# Designing a minibinder against a bacterial DUF3842 protein

The target was a bacterial protein containing a DUF3842 domain, and the sequence used may represent only one domain of it.

Target sequence: MRIPLVLVIDGQGGGLGKELIEQVRIYLPAEEFSYTLLACGTNSAATQNMLKSGADLGATGESAIIYNAQKADYILGPAGILSANSLLGELSPAMANSIGSSEAIKYIVPINKCRVRIADDNLPLPQRITDCVKMFVSDFKFMLQNS

The starting binder was a 69-residue helical miniprotein: MTKEERIQQRAERAAEKAVSAGLYTPKELVAMLQAYLDQLESEGGDPDVITYTRAGLETAKELLAEAES

Backbone model:
């Protein structure tokens, strides 16, 4: 079985991506589960924030996101990573296309301040982030058991 | 073991794991980490992140040299 590549994508200051990384490490401790956690920021500050929070590898920018989105088994991030010119223009059409066309399963945190609205976003943001990671963790553990 | 040494060891293990898992060839990993290190150094990135990225890059280069010998 190939070791899974878990890709977290974020922009701006990387605050959501940082929290995603922290939650993934809490529920999938590296000493108990075999996977590579890659942090790809649209900008260097976002990537640095995510690396400091426990990602295994970091890479920044359009080329890194385009390339790694096609390698990933799982992609986590704000809803804006699916939409061209989101994240205040930091997410290019090519990035959105690569993420959207990837066969990775996407685990998306809805954010009220992006141009994407999700019908069930009544919960506080920290709780929505936790719920997102829990869905990913449940699927990840199921795949390890059945591979 | 110093803080710097802990950062370096973590980076080395991450790079070794990524290559041994077949996620990246050594050449691909060198290219990716070199590009990011160059950006970090030009922007004055966090010293710990620079240390981490540089250690991963050096490990990837060692793996590349081994693959080409």
């Amino acid at each position: 079985m190939r070791i899974p590549l878990v890709l977290v994508i974020d922009g701006q200051g990387g605050g959501l991506g940082k929290e995603l990384i922290e939650q993934v490490r809490i529920y999938l401790p590296a000493e108990e589960f075999s996977y590579t956690l890659l942090a790809c920021g649209t900008n260097s500050a976002a990537t640095q924030n995510m690396l400091k929070s426990g990602a295994d590898l970091g890479a920044t920018g359009e080329s890194a996101i385009i390339y790694n989105a096609q390698k990933a088994d799982y992609i986590l991030g704000p809803a804006g990573i699916l939409s061209a010119n989101s994240l205040l223009g930091e997410l290019s059409p090519a990035m959105a296309n690569s993420i959207g066309s990837s066969e990775a399963i996407k685990y998306i945190v809805p954010i009220n301040k992006c141009r994407v609205r999700i019908a069930d976003d009544n919960l506080p943001l920290p709780q929505r982030i936790t719920d997102c990671v829990k869905m990913f963790v449940s699927d990840f553990k199921f795949m390890l058991q059945n591979s | 073991m110093t803080k710097e040494e802990r950062i370096q060891q973590r980076a080395e293990r991450a790079a070794e794991k990524a290559v041994s898992a077949g996620l990246y060839t050594p050449k691909e990993l060198v290219a990716m980490l070199q590009a990011y290190l160059d950006q970090l150094e030009s922007e004055g990135g966090d010293p710990d992140v620079i240390t981490y990225t540089r250690a991963g890059l050096e490990t990837a280069k060692e793996l590349l040299a081994e693959a080409e010998s």

The site centred on target strand residues L5, T36, L38 and L57 to T60. Around them lay a helix bearing S44, T47, Q48, L51 and K52, another bearing Y67, N68 and K71, and loops that included I3, Y35 and D56. All structures and effects on binding described here were computed predictions, not measurements.

## 1. R to L at position 10

Substituting L for R10, in the binder's first helix, was predicted to destabilize the complex. Although close to the like-charged target R25, the arginine had hydrogen-bonded to the backbone of target A55. Leucine made no stable target contact, and binder L23 also lost touch with target R2. The hydrogen bond may have been worth more than relief from charge repulsion.

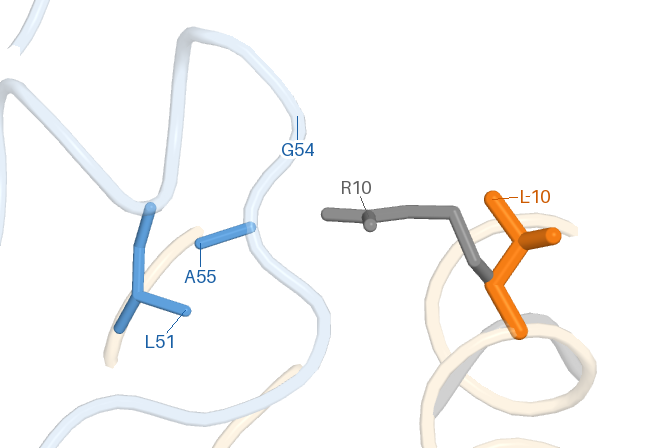
R to L at position 10 near target L51, G54 and A55, with the old side chain in gray, the new one in orange and target residues in blue. Dashes in these pictures mark polar contacts in a single prediction; the discussion ignores those that don't recur across predictions.

## 2. M to L at position 32

The change from M to L at position 32, in the second helix, was also predicted to destabilize the complex. Methionine had rested against target A59, whereas the mutant could not be placed reliably on the target. Both side chains are hydrophobic, so the slender, flexible shape of methionine may have mattered.

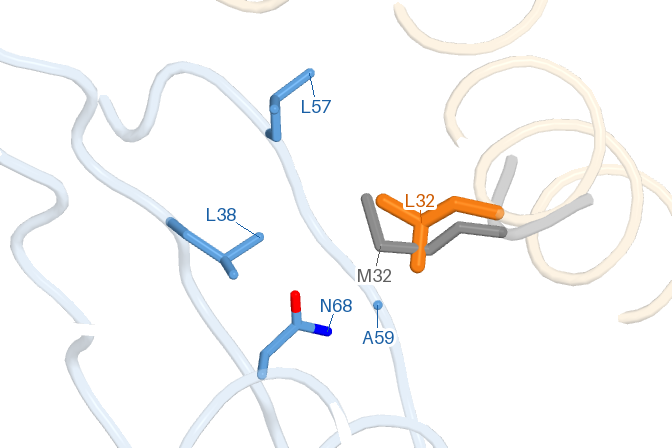
M to L at position 32, with target L38, L57, A59 and N68.

## 3. V to Y at position 49

Replacing V49 with Y in the third helix was predicted to destabilize the complex severely. Valine had nestled against target Q48 and K52. The mutant had no dependable binding geometry, perhaps because a large ring could not fit where the two helices met.

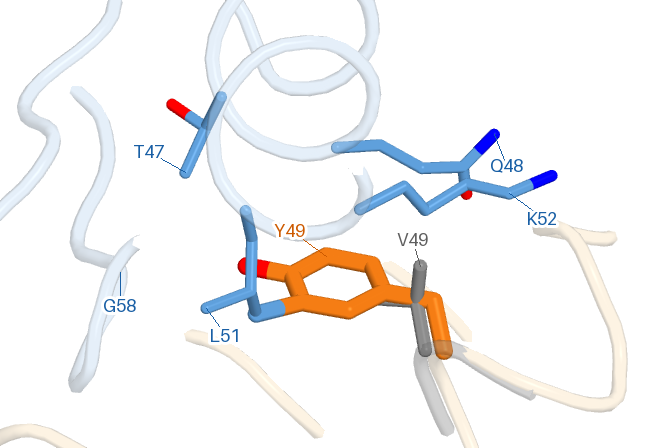
V to Y at position 49, with target T47, Q48, L51, K52 and G58.

## 4. L to N at position 23

An L to N substitution at position 23, in the loop after the first helix, was predicted to stabilize the complex. Leucine had lain against target R2, L5 and T36. Asparagine gave up R2 but kept the L5 contact and the backbone hydrogen bond to target K71, while adding hydrogen bonds to target T36 and the backbone of target I3. Binder K17 also gained contact with target I3, though it came close to the like-charged target R25.

An amide can both donate and accept hydrogen bonds, and probably satisfied polar groups that leucine could only cover. This mutant became the best design so far.

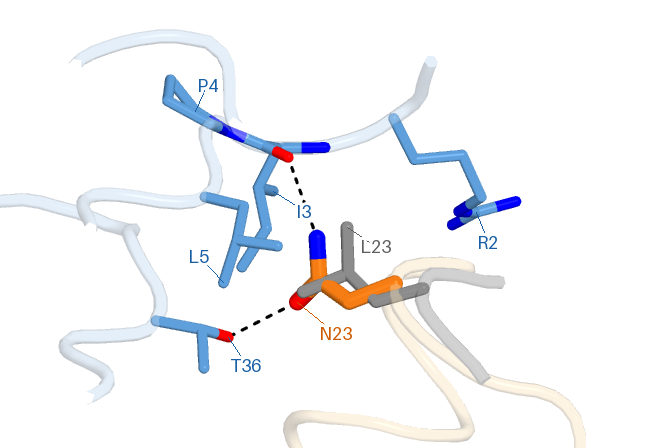
L to N at position 23, with target R2, I3, P4, L5 and T36.

## 5. A to D at position 14

With D in place of A14 in the first helix, the complex was predicted to be much less stable. Alanine had sat directly against target D56, and the mutant had no reliable placement. Pressing one carboxylate against another offered a likely explanation.

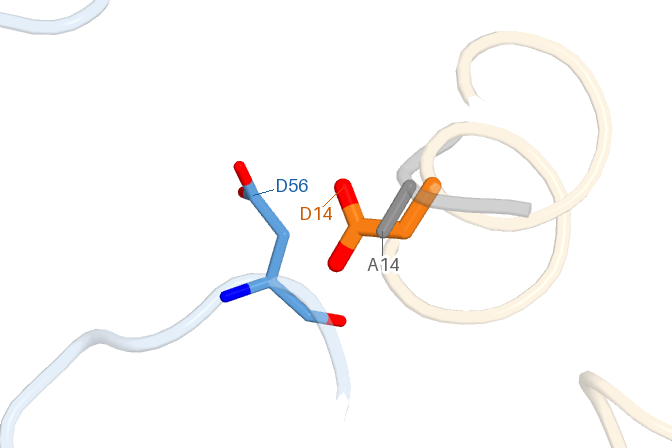
A to D at position 14, with target D56.

## 6. L to F at position 40

Changing L40 to F in the second helix was predicted to destabilize the complex strongly. Both side chains touched target Q48, so the ring gained no new partner, while binder K17 lost its contact with target I3. These small differences did not explain so large an effect.

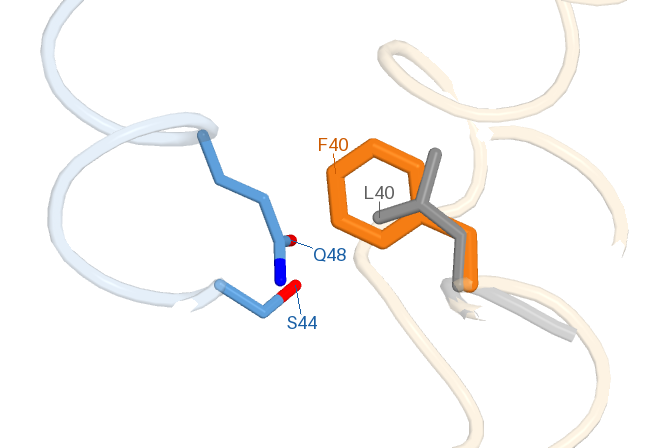
L to F at position 40, with target S44 and Q48.

## 7. E to L at position 28

A large destabilization was predicted for E to L at position 28, early in the second helix. Glutamate had formed a hydrogen bond with target Y67 and a salt bridge with target K71. Leucine could form neither and only grazed Y67, suggesting that this edge of the site needed a polar partner.

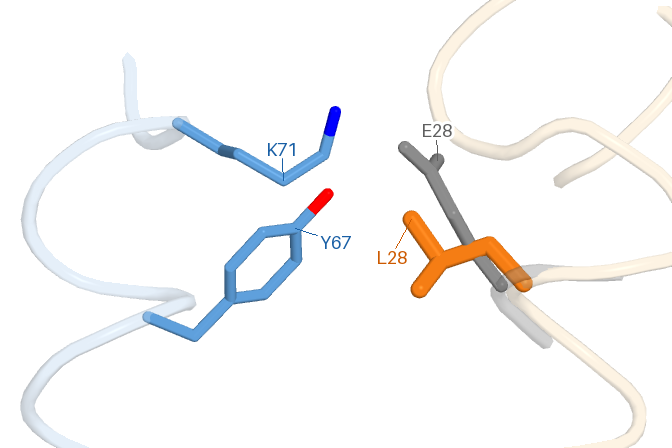
E to L at position 28, with target Y67 and K71.

## 8. A to G at position 18

Substituting G for A18 in the first helix was predicted to destabilize the complex greatly. Alanine had only brushed target T36 and L57, yet without it the binder could not be positioned with confidence. Glycine makes a backbone more flexible and may have loosened the helix or its packing within the binder.

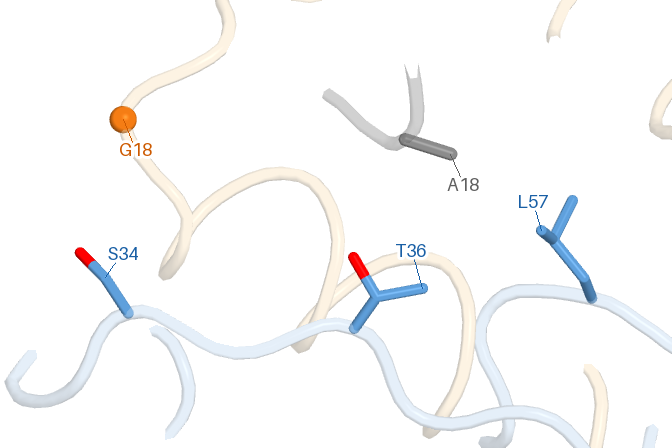
A to G at position 18, overlaid on the earlier design's pose, with target S34, T36 and L57.

## 9. A to P at position 18

The A to P substitution at position 18 was likewise predicted to destabilize the complex severely, and again no trustworthy binding geometry emerged. Proline lacks the backbone NH that a helix uses for hydrogen bonding. Given alanine's faint contacts with target T36 and L57, both mutants suggested that its main role was to support the binder's fold.

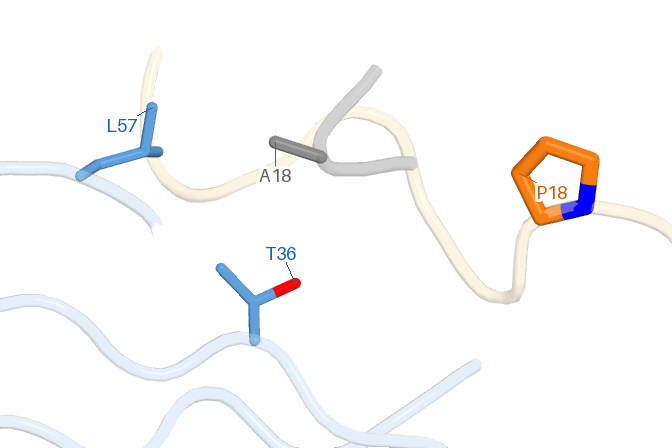
A to P at position 18, overlaid on the earlier design's pose, with target T36 and L57.

## 10. M to Y at position 32

Exchanging M32 for Y was predicted to leave the complex far less stable. In place of methionine's contact with target A59, there was only an uncertain binding arrangement. Since branched leucine and aromatic tyrosine both fared poorly, the space over the target strand probably favored a narrow, adaptable chain.

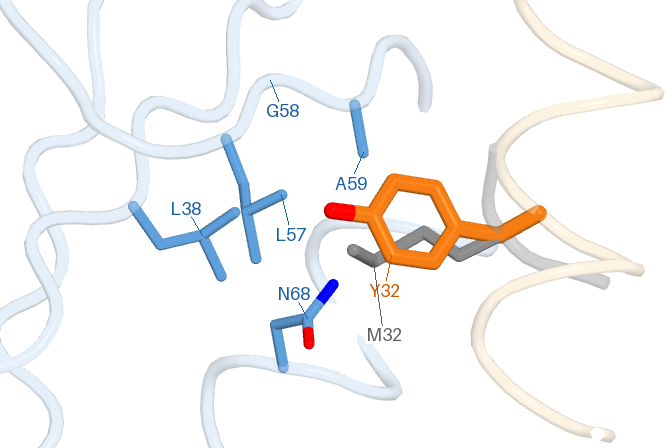
M to Y at position 32, with target L38, L57, G58, A59 and N68.

## 11. Y to F at position 36

Changing Y to F at position 36, in the second helix, was predicted to stabilize the complex substantially. Both rings lay against target T47, G58, A59 and T60. Nearby, binder M32 gained contact with target L57, and binder Q39 with target S44.

Tyrosine had hydrogen-bonded to the backbone of target Q48 in the starting design, but that bond was absent from the best design so far. Burying an unpaired hydroxyl is costly, so removing it may have let the helix settle more closely. The mutant, carrying N23 and F36, became the best design so far.

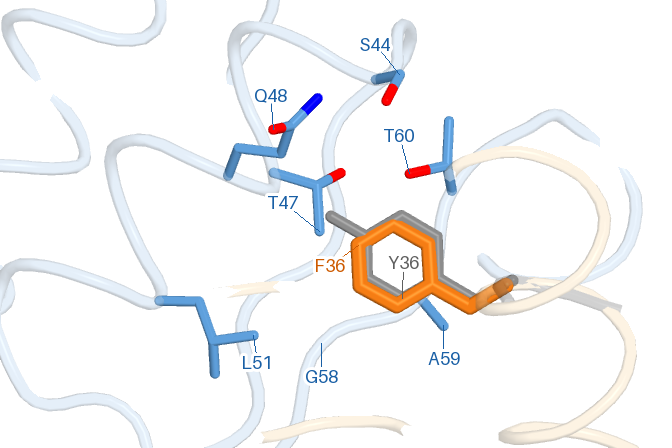
Y to F at position 36, with target S44, T47, Q48, L51, G58, A59 and T60.

## 12. N to D at position 23

Replacing N23 with D was predicted to destabilize the complex. Aspartate kept the hydrogen bonds to target T36 and K71 and gained a salt bridge with target R2, while binder Y24 reached target L5. However, the hydrogen bond to the backbone of target I3 became a simple contact. A carboxylate cannot donate to a backbone carbonyl as an amide can, and the salt bridge apparently did not compensate.

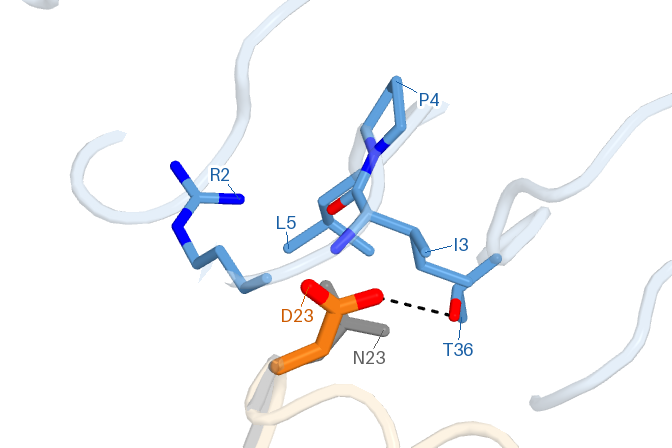
N to D at position 23, with target R2, I3, P4, L5 and T36.

## 13. Y to F at position 24

The Y to F substitution at loop position 24 was predicted to leave stability about the same. Phenylalanine still lay against target L57 and K71, and it touched target N68 where tyrosine had made a hydrogen bond. Binder N23 and M32 gained contacts with target L5 and L38, respectively. The hydroxyl seemed dispensable, but without a clear gain the substitution was not kept.

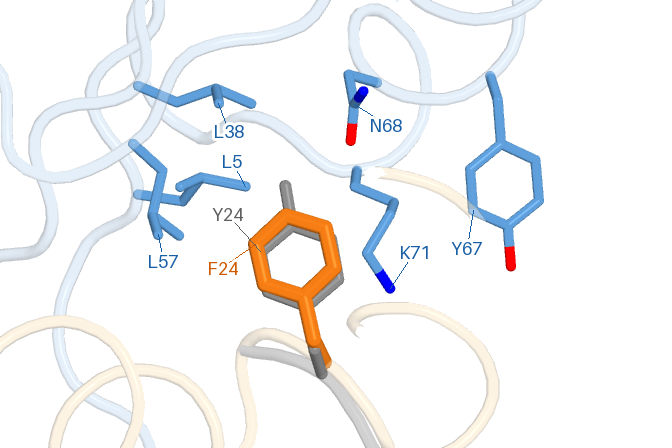
Y to F at position 24, with target L5, L38, L57, Y67, N68 and K71.

## 14. A to G at position 21

Substituting G for A21, near the end of the first helix, was predicted to stabilize the complex. Alanine had leaned against target I3, whereas glycine formed a main-chain hydrogen bond with the backbone of that residue. Binder K17 also gained contact with target Y35, and binder N23 with target L5.

Removing the methyl group probably let the backbones approach, and flexibility may have cost less here than at position 18, deeper in the helix. With G21 added to N23 and F36, this became the best design so far.

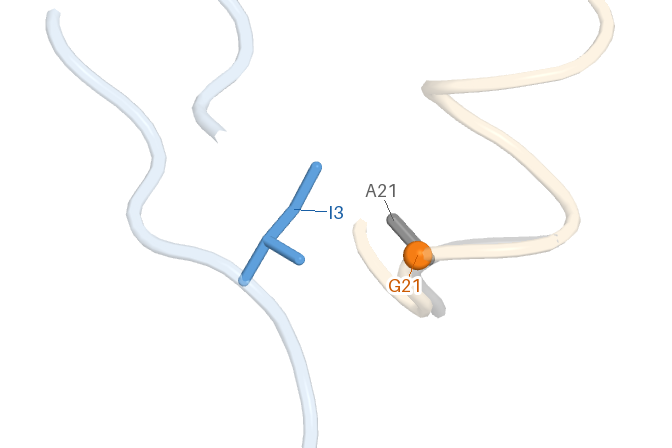
A to G at position 21, with target I3.

## 15. E to D at position 28

Little change in stability was predicted for E to D at position 28. The shorter acid kept the hydrogen bond to target Y67 but lost the salt bridge to target K71. Binder Y24 gained contact with target Y67, while binder M32 lost target L57. Taken with the leucine mutant, this suggested that the hydrogen bond mattered more than the salt bridge. E28 was retained.

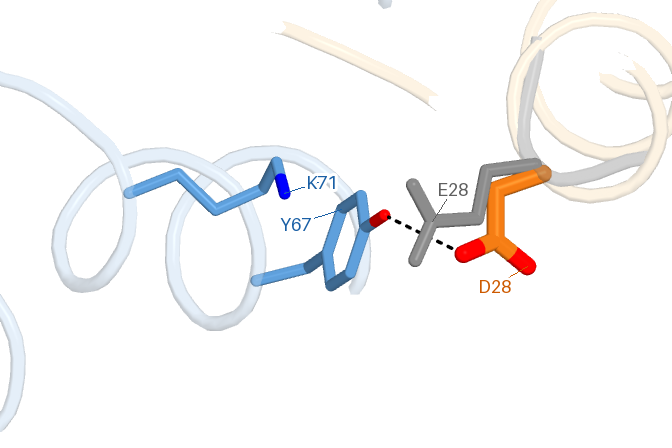
E to D at position 28, with target Y67 and K71.

## 16. Y to H at position 52

Changing Y52 to H in the third helix was predicted to neither stabilize nor destabilize the complex appreciably. Histidine preserved the contact with target L51 and the hydrogen bond to the backbone of target D56, though it no longer lay against D56. Binder Y24 and M32 both lost contact with target L57. A smaller polar ring appeared adequate but offered no advantage, so Y52 stayed.

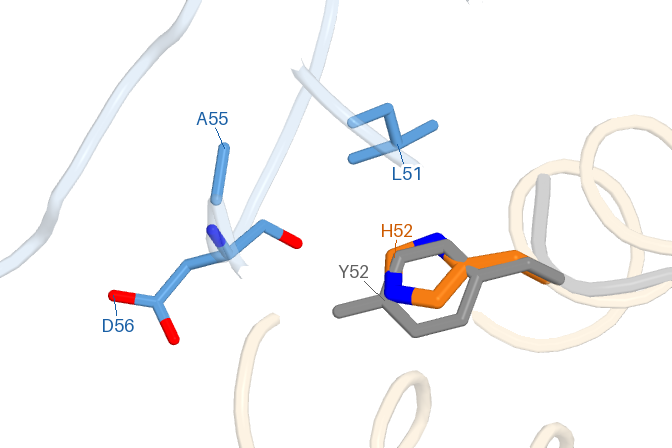
Y to H at position 52, with target L51, A55 and D56.

## 17. N to T at position 23

With T replacing N23, the complex was predicted to be strongly destabilized. Threonine still touched target L5 and hydrogen-bonded to target T36 and K71, but lost the bond to the backbone of target I3. Binder K17 lost packing against target Y35, and binder F36 against target A59, although binder R10 gained a hydrogen bond to the backbone of target G54. Of the residues tried here, only asparagine bonded to I3, which probably explained its advantage.

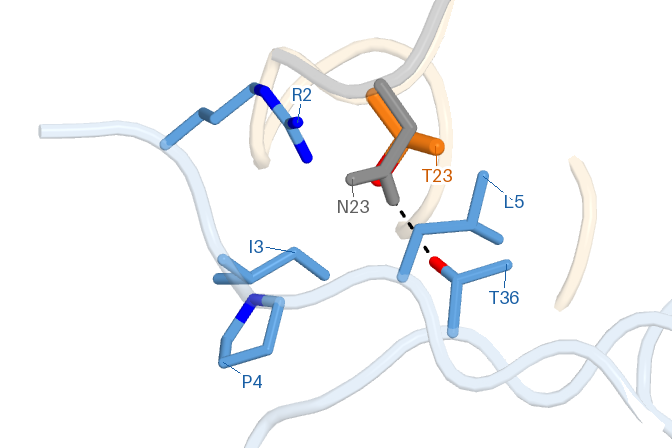
N to T at position 23, with target R2, I3, P4, L5 and T36.

## 18. Y to F at position 24

The Y to F substitution at position 24, now made alongside G21, was again predicted to have essentially no effect on stability. The ring kept target L57 and K71 and traded its hydrogen bond to target N68 for a simple contact, while binder M32 reached target L38. This reinforced the view that the hydroxyl was optional, and Y24 remained.

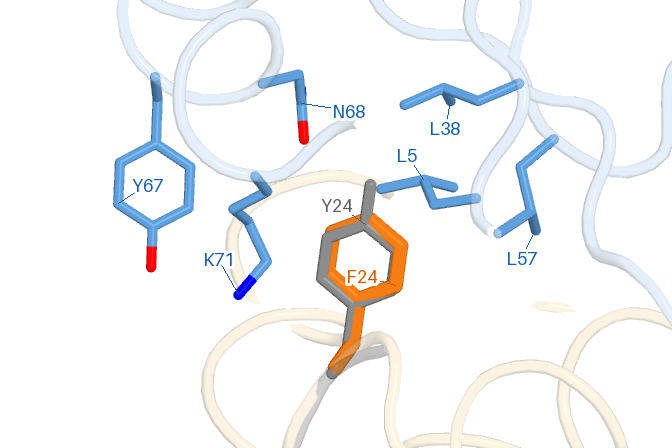
Y to F at position 24, with target L5, L38, L57, Y67, N68 and K71.

## The final design and the target's preferences

The best design overall was mutant 14, which combined L to N at position 23, Y to F at position 36 and A to G at position 21. Its interface was modelled with confidence, and its complex was predicted to be far more stable than that of the starting design.

Final sequence: MTKEERIQQRAERAAEKAVSGGNYTPKELVAMLQAFLDQLESEGGDPDVITYTRAGLETAKELLAEAES

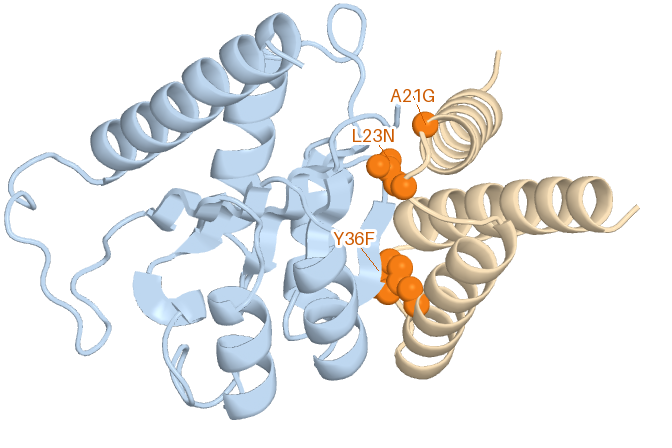
The whole final complex, with the target in pale blue, the binder in pale orange and side chains that differ from the start as orange spheres.

At the centre of the site, the predictions favored a hydrophobic face over target L57 to T60, with a hydroxyl-free ring at binder position 36 and flexible methionine at 32, flanked by L29. Beside target I3 and T36, they favored close hydrogen bonding, supplied by glycine at 21 and an amide at 23.

Around this centre, the preferred binder residues were an acid at 28 for target Y67, either Y or F at 24, and a hydrogen-bonding ring, Y or H, at 52. Arginine at 10 was preferred to leucine. Binder K17 and D46 formed salt bridges with target D56 and K52, but neither was tested by substitution.

The predictions argued against an acid at binder position 14 facing target D56, helix-disrupting residues at 18, and L, D or T at 23. They also disfavored leucine at 28 or 32, and aromatic rings in place of the aliphatic side chains at 32, 40 and 49.